The target was a ParB/Sulfiredoxin domain-containing protein from a Rhodospirillaceae bacterium.

Target sequence: MSIKILRRPIKELIAECGLFHYPLWLTTDRPMISSDIHWALKTNFYLAPNDTRDPNLYMSAQSHAARVAWLIKFVDLAKVTITITDKKIVDGNHRMAACIYSEMEHINCVHLGSV

Starting nanobody, numbered sequentially along its chain: QVQLVESGGGLVQAGDSLRLSCAASGRTSGIRAMAWFRQAPGKEREFVAAIRLKLELTYYADSVRGRFTISKDNAKNTVNLRMNSLKSEDTAIYYCAASEIPPGYEYYDGLEYAYWGQGTQVTVSS

Structure prediction before any mutation:
Amino acid sequence: MSIKILRRPIKELIAECGLFHYPLWLTTDRPMISSDIHWALKTNFYLAPNDTRDPNLYMSAQSHAARVAWLIKFVDLAKVTITITDKKIVDGNHRMAACIYSEMEHINCVHLGSV
Amino acid sequence: QVQLVESGGGLVQAGDSLRLSCAASGRTSGIRAMAWFRQAPGKEREFVAAIRLKLELTYYADSVRGRFTISKDNAKNTVNLRMNSLKSEDTAIYYCAASEIPPGYEYYDGLEYAYWGQGTQVTVSS
Repeated sequence: MSIKILRRPIKELIAECGLFHYPLWLTTDRPMISSDIHWALKTNFYLAPNDTRDPNLYMSAQSHAARVAWLIKFVDLAKVTITITDKKIVDGNHRMAACIYSEMEHINCVHLGSV
Repeated sequence: QVQLVESGGGLVQAGDSLRLSCAASGRTSGIRAMAWFRQAPGKEREFVAAIRLKLELTYYADSVRGRFTISKDNAKNTVNLRMNSLKSEDTAIYYCAASEIPPGYEYYDGLEYAYWGQGTQVTVSS
């Protein structure tokens, strides 16, 4: 089965998926906010994918923001892809947060699901 | 280095509509979001509405949702607040605010806004 990548407006996805603020990770100490991302970028506090300090291990808003800052700094956000099923992001929450913070107009999506 | 000027306040009757405008001038190229706050006598300043300027994503306090609309004019550094079905509890000084950081959860927190206007009085008589 070939994977179909759709380039979609972020404003549309925010409404469809109910993303009126950054994703809420279930095991975080508090919700991540824009100031956390701003601070991470200003101080070069980055957390690369597969870092041993992985955010799932540390469970802080600042660690999530460091992952988002890494994506903003080192990844071409025009080329990232997220996965959506049943109007929910099931993969790529940090990538979506990076695109929201950076005010990207579109993002690449893979839609999975029964319909 | 950014100046915000509110206009459009006044005295109206309950049930009326009113439109506030906020014009930004100066070094506005870094402004990412604008908001309205209000403060009634003897009360703390409270969030009313916010807009992220590029994507035009909007946020509202529960007390005004469905009655107030924040929007951006085509002159990209001006935002408006259309207030319909006004109530006496909407009486307040309305302040325009602006931020160089696009808000997330903090859109309601005045500390996240670096620039403020002088305010415009809205009075709703019953």

All structures and binding outcomes were computed predictions, not experimental measurements.

## Design 1: R32Q and I101T

With R32Q and I101T present, the binder's hold was predicted to loosen. Binder R32 in CDR1 had formed a salt bridge with target E103, while binder I101 in CDR3 had rested against the target's helical S34 and H38. Losing the charge or the hydrophobic bulk may have mattered, but no reliable pose emerged to distinguish them.

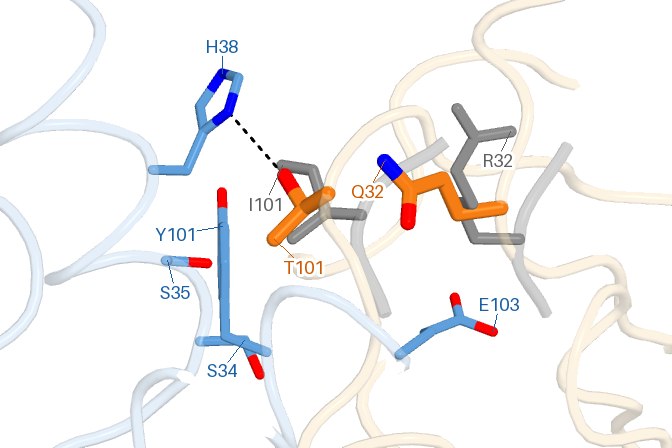
R32Q and I101T near target S34, H38 and E103, with old side chains gray, new ones orange and target residues blue. Only one of the repeated predictions is pictured each time, with dashes for its possible hydrogen bonds; the description keeps to bonds found in a majority of the models.

## Design 2: R52K

For R52K, predicted binding stayed roughly level. Binder R52 in CDR2 had lain against target I100 and hydrogen-bonded to its backbone. Lysine preserved the charge, but its placement was uncertain, and the substitution was not kept.

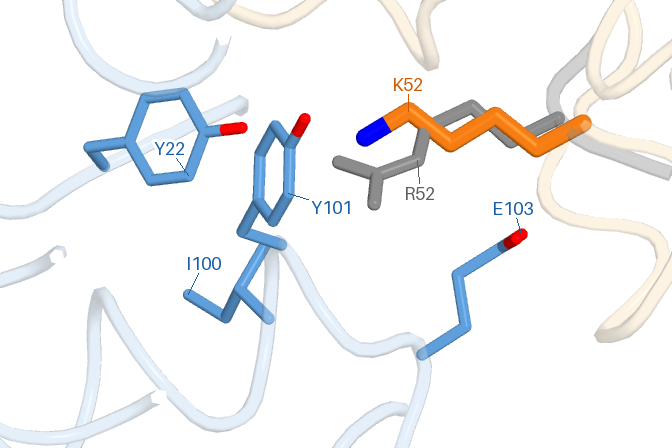
R52K beside target Y22, I100, Y101 and E103.

## Design 3: L57V

The result of L57V was a deterioration in modelled binding. Binder L57 in CDR2 had leaned on target K11. The shorter valine may have failed to reach the lysine's hydrocarbon stem, although no dependable structure confirmed this.

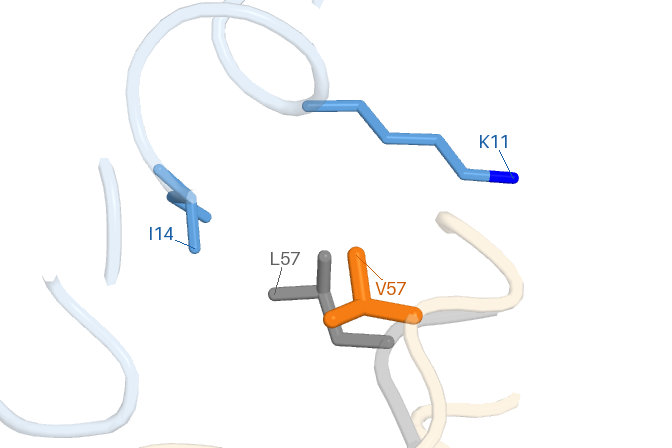
L57V beside target K11 and I14.

## Design 4: K54R and E56Y

With K54R and E56Y, the computed affinity fell. Binder K54 had contacted target E103 and hydrogen-bonded to its backbone, whereas binder E56 had only grazed target K11. Both replacements added bulk to CDR2, but the complex was poorly defined and neither could be blamed alone.

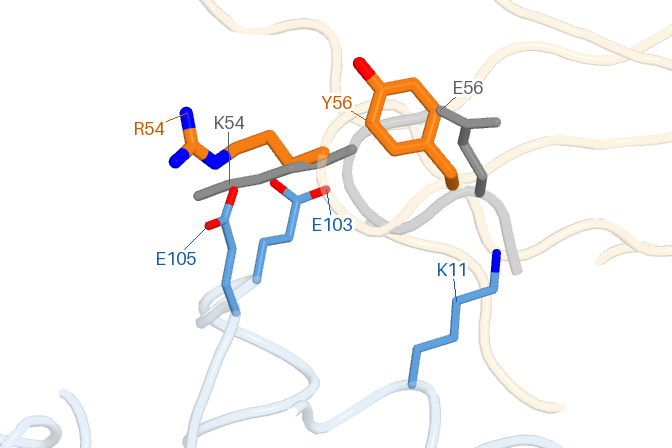
K54R and E56Y near target K11, E103 and E105.

## Design 5: P102D

There was reason to expect weaker binding with P102D. Binder P102 had sat against target Y101, its backbone hydrogen-bonded to target S34. No trustworthy pose was obtained, but exchanging a rigid, nonpolar ring for a charge plausibly unsettled CDR3.

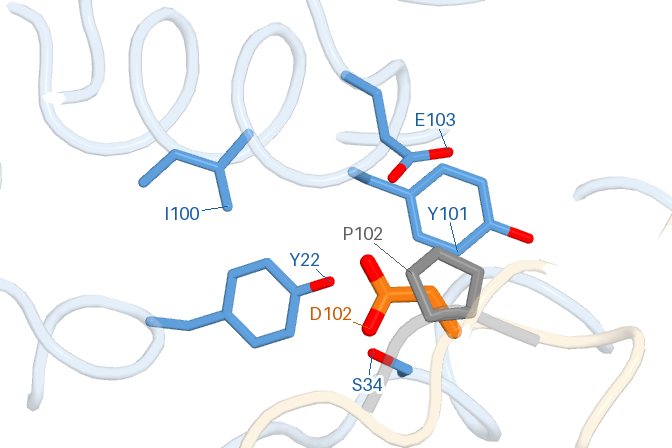
P102D overlaid on the earlier pose, near target S34, Y101 and E103.

## Design 6: I101G and E112P

I101G and E112P seemed to leave predicted affinity intact. Binder position 101 lost target S34 and H38, and binder position 112 lost its hydrogen bond to target S35. The pose shifted, shedding other contacts but bringing binder K54 against target E105 and binder L55 against target I10 and I100, perhaps in compensation. The starting nanobody remained the best design so far.

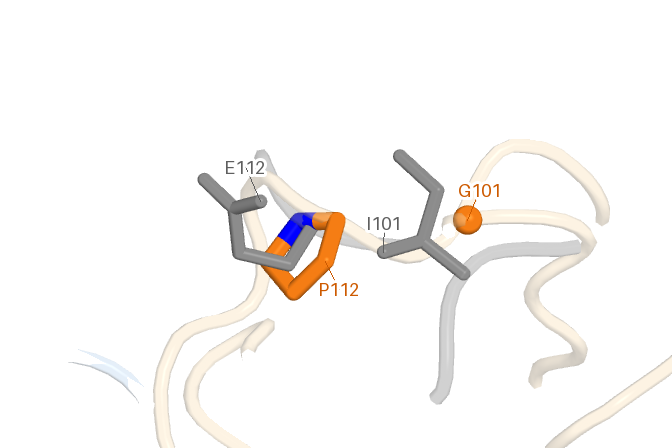
I101G and E112P, with the old binder overlaid on the new pose.

## Design 7: L57F and Y105F

With L57F and Y105F in place, the modelled hold on the target tightened. Binder F57 retained the contact with target K11. Binder Y105 had touched target H21, L24, P31 and I33 and hydrogen-bonded to the backbone of target Y22. F105 instead settled among target I14, L19, F20, H21, Y22 and I100, suggesting that a ring without a hydroxyl suited this largely hydrophobic pocket.

Binder P102 also gained contact with target E103, and binder P103 a backbone hydrogen bond to target S34. Both substitutions were carried forward, their separate contributions unknown.

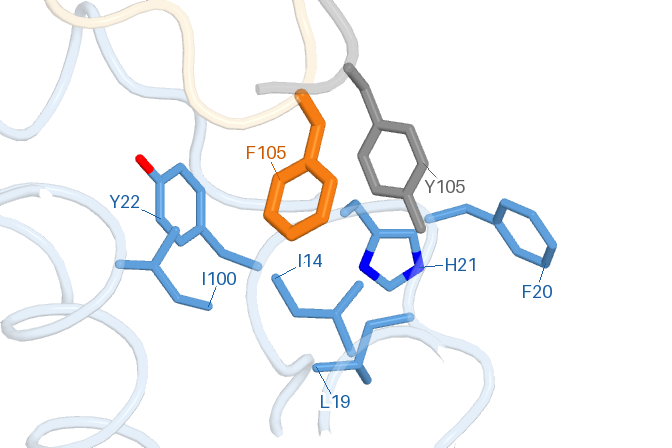
Y105F in the new pose, among target I14, L19, F20, H21, Y22 and I100.

## Design 8: E100S and P103D

For E100S and P103D, predicted binding went down sharply. Binder E100 had made no lasting contact, while the backbone of binder P103 had bonded to target S34. The variant could not be placed reliably, so altered CDR3 shape or charge remained only possible explanations.

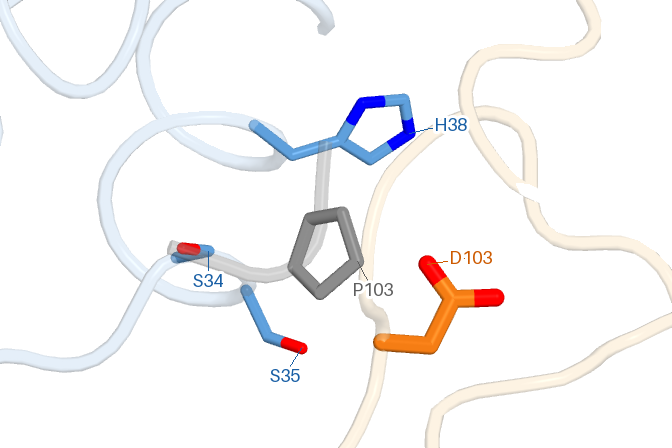
P103D overlaid on the earlier pose, near target S34, S35 and H38.

## Design 9: R52K

On the new background, R52K improved computed binding and was kept. Binder R52 had by now only skimmed target I100 and E103, and K52 skimmed just the latter. Binder P103 also lost its hydrogen bond to target S34. These contacts did not explain the gain, but the contrast with design 2 suggested that the effect depended on the surrounding interface.

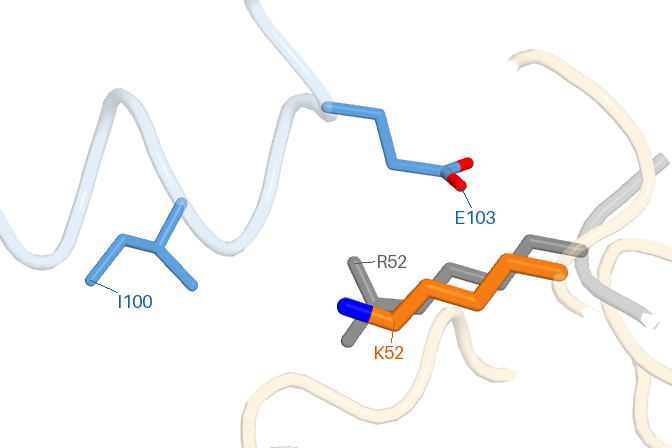
R52K beside target I100 and E103.

## Design 10: F105W

With F105W, predicted affinity fell. The binder's tryptophan kept target H21 and Y22 but exchanged target L19, F20 and I100 for L24 and P31, resembling the original tyrosine. Binder F57 gained target I14, and binder I101 lost target S35. The larger ring probably fitted the pocket poorly, and phenylalanine was retained.

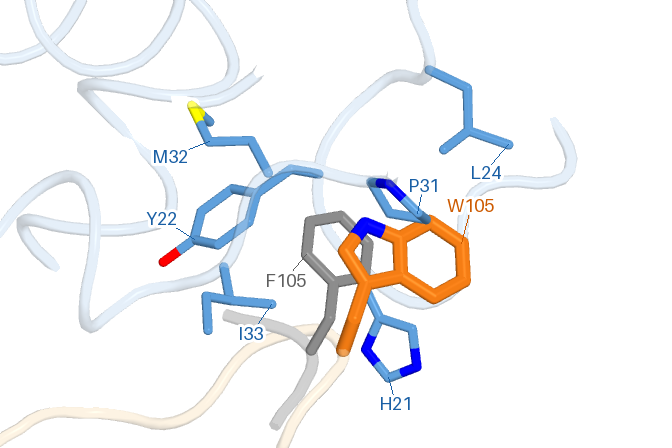
F105W in the new pose, near target H21, Y22, L24 and P31.

## Design 11: P103L

There was reason to expect much stronger binding with P103L, which gave the new best design so far. At this binder position, proline and leucine alike only brushed target S34, so direct contacts offered no explanation. Removing proline's backbone constraint may have let CDR3 sit more favorably.

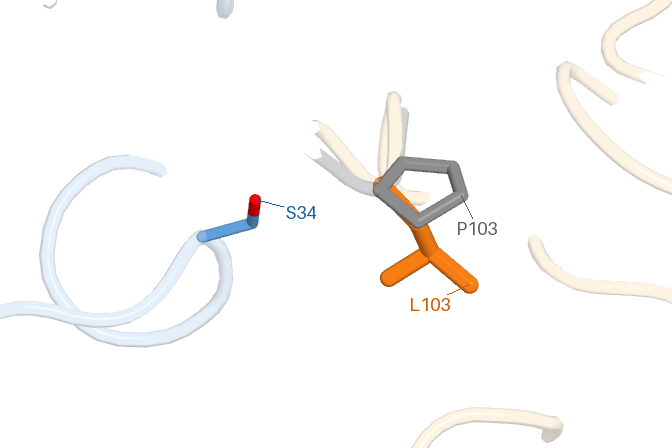
P103L beside target S34.

## Design 12: I101S and E106K

I101S and E106K seemed to diminish modelled affinity greatly, leaving no credible pose. Binder I101 had covered target S34, S35 and H38. Binder E106 had lain against target I33 and S34, hydrogen-bonding to the serine's backbone and side chain. Lysine cannot replace a carboxylate as a hydrogen-bond acceptor, which may have contributed, although its effect was not isolated.

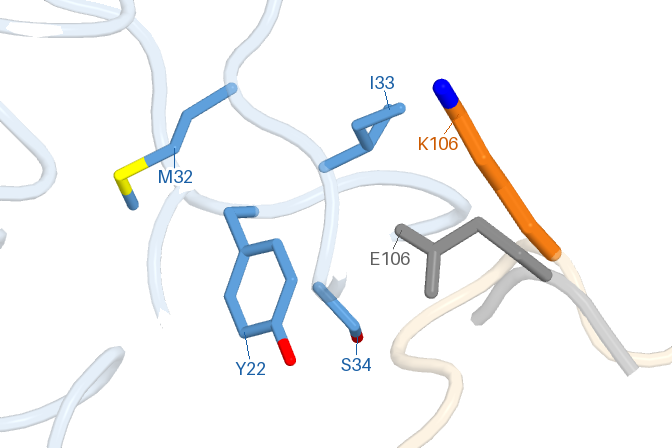
E106K overlaid on the earlier pose, near target Y22, M32, I33 and S34.

## Design 13: A33T

With A33T present, the binder's hold was predicted to stay about the same. Neither residue at this CDR1 position engaged the target consistently. Binder K52 moved against target E103 and binder K54 bonded to the backbone of target S102, while binder P102 lost its bond to target S34. These changes may have cancelled out, and alanine was kept.

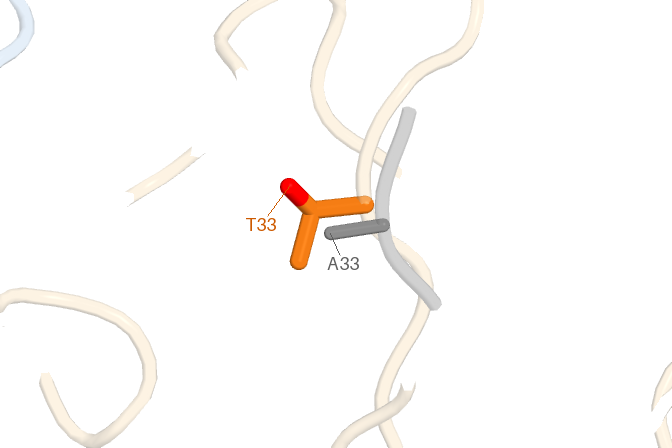
A33T in the binder, with no target residue close enough to be drawn.

## Design 14: F57L and F105Y

For the reversions F57L and F105Y, computed binding dropped steeply. Binder L57 still met target K11, but binder Y105 left target I14, L19, F20 and I100 for L24, P31 and a hydrogen bond to the Y22 backbone. Binder E106 lost a hydrogen bond to target S34, although binder R32 and L55 gained bonds elsewhere. Hydrophobic burial appeared to outweigh the added polar contacts.

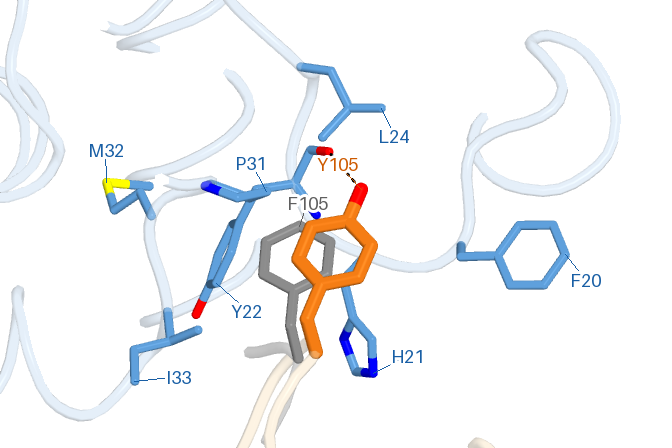
F105Y in the new pose, near target H21, Y22, L24 and P31.

## Design 15: L103I and F105W

The result of L103I and F105W was a large deterioration in predicted binding. Binder I103, like leucine, scarcely reached target S34. Binder W105 contacted target F20, H21 and P31 but lost I14, L19, Y22 and I100. This again suggested an oversized ring, though the β-branched isoleucine may also have strained the loop.

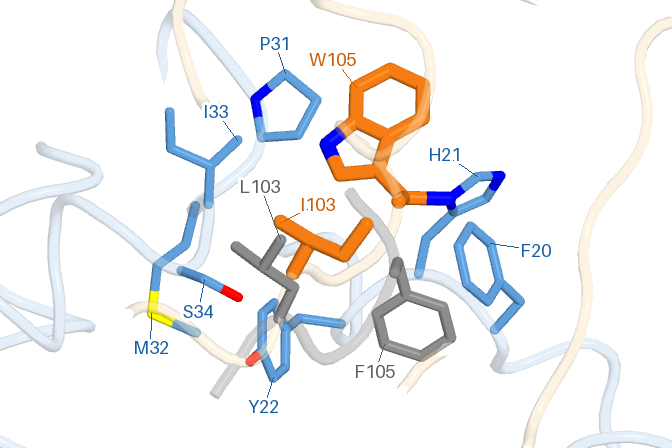
L103I and F105W near target F20, H21, P31 and S34.

## Design 16: G104R and E106D

With G104R and E106D, modelled affinity fell markedly. Binder R104 reached target I14 and I100, but binder positions 102 and 104 lost their backbone hydrogen bonds to target S34. The shorter binder D106 kept its bonds to that serine, yet no longer nestled against it or target I33. A new salt bridge between binder K52 and target E103 apparently could not offset the disturbed loop.

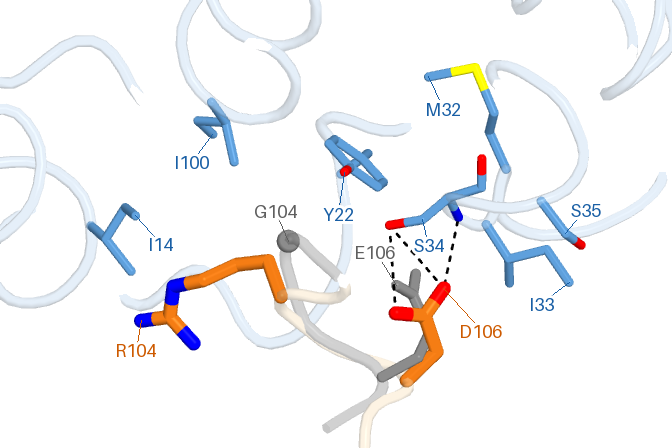
G104R and E106D near target I14, I33, S34 and I100.

## Design 17: R32H and L103D

There was reason to expect far weaker binding with R32H and L103D, and no well-defined complex emerged. Histidine, shorter and mostly neutral, was unlikely to preserve the salt bridge from binder R32 to target E103. Aspartate introduced charge where binder L103 had lightly touched target S34. Either could have been responsible.

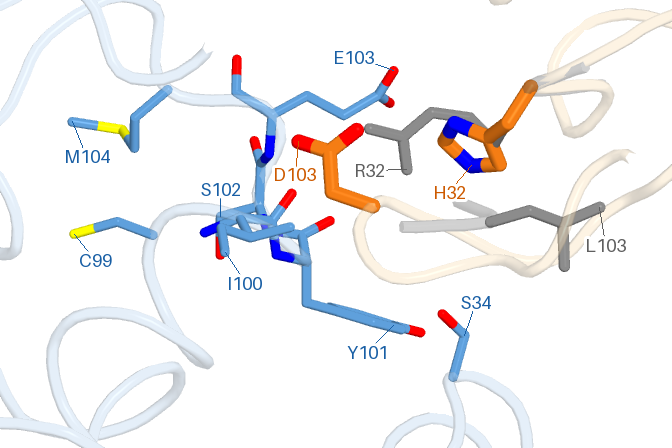
R32H and L103D overlaid on the earlier pose, near target S34, Y101 and E103.

## Design 18: E112D

E112D seemed to diminish predicted affinity. Binder E112 had just reached target I33 and S35, whereas the shorter aspartate made no persistent contact. So marginal an interaction explained the loss only partly.

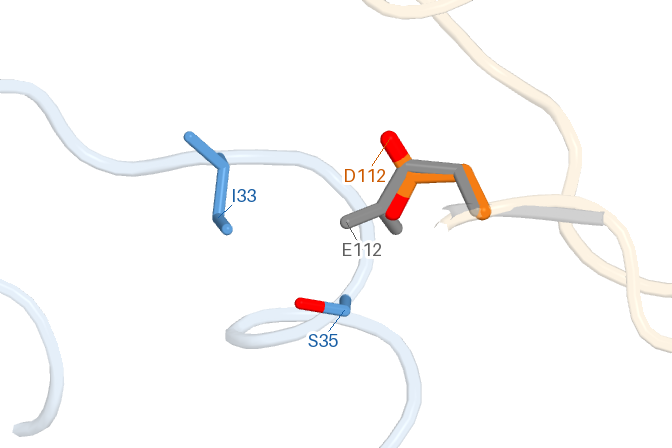
E112D near target I33 and S35.

## What the predictions favored

Design 11 was the best overall, carrying R52K, L57F, P103L and Y105F. It had a confidently modelled interface and was predicted to bind far better than the starting nanobody.

Final sequence: QVQLVESGGGLVQAGDSLRLSCAASGRTSGIRAMAWFRQAPGKEREFVAAIKLKLEFTYYADSVRGRFTISKDNAKNTVNLRMNSLKSEDTAIYYCAASEIPLGFEYYDGLEYAYWGQGTQVTVSS

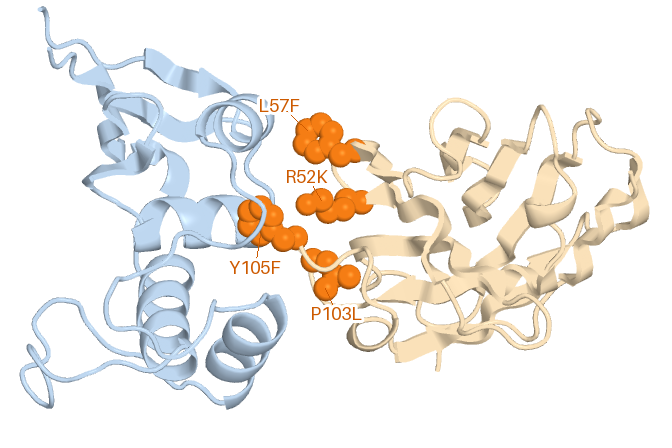
The final complex, with the target pale blue, the binder pale orange and substituted side chains as orange spheres.

The predictions favored phenylalanine at binder position 105, in the pocket lined by target I14, L19 to Y22 and I100, together with binder F57 against target K11. Target S34 was held by the backbones of binder P102 and G104 and by binder E106, with binder I101 alongside. Positive binder residues R32 and K54 engaged target E103, and binder L55 met target E105. Lysine at binder position 52 and leucine at 103 helped in this setting despite little contact.

The predictions disfavored binder W105, V57, D102 and D112 individually. They also argued against restoring Y105, replacing R32, G104 or E106, or placing aspartate at binder position 103, although those changes were only examined in pairs.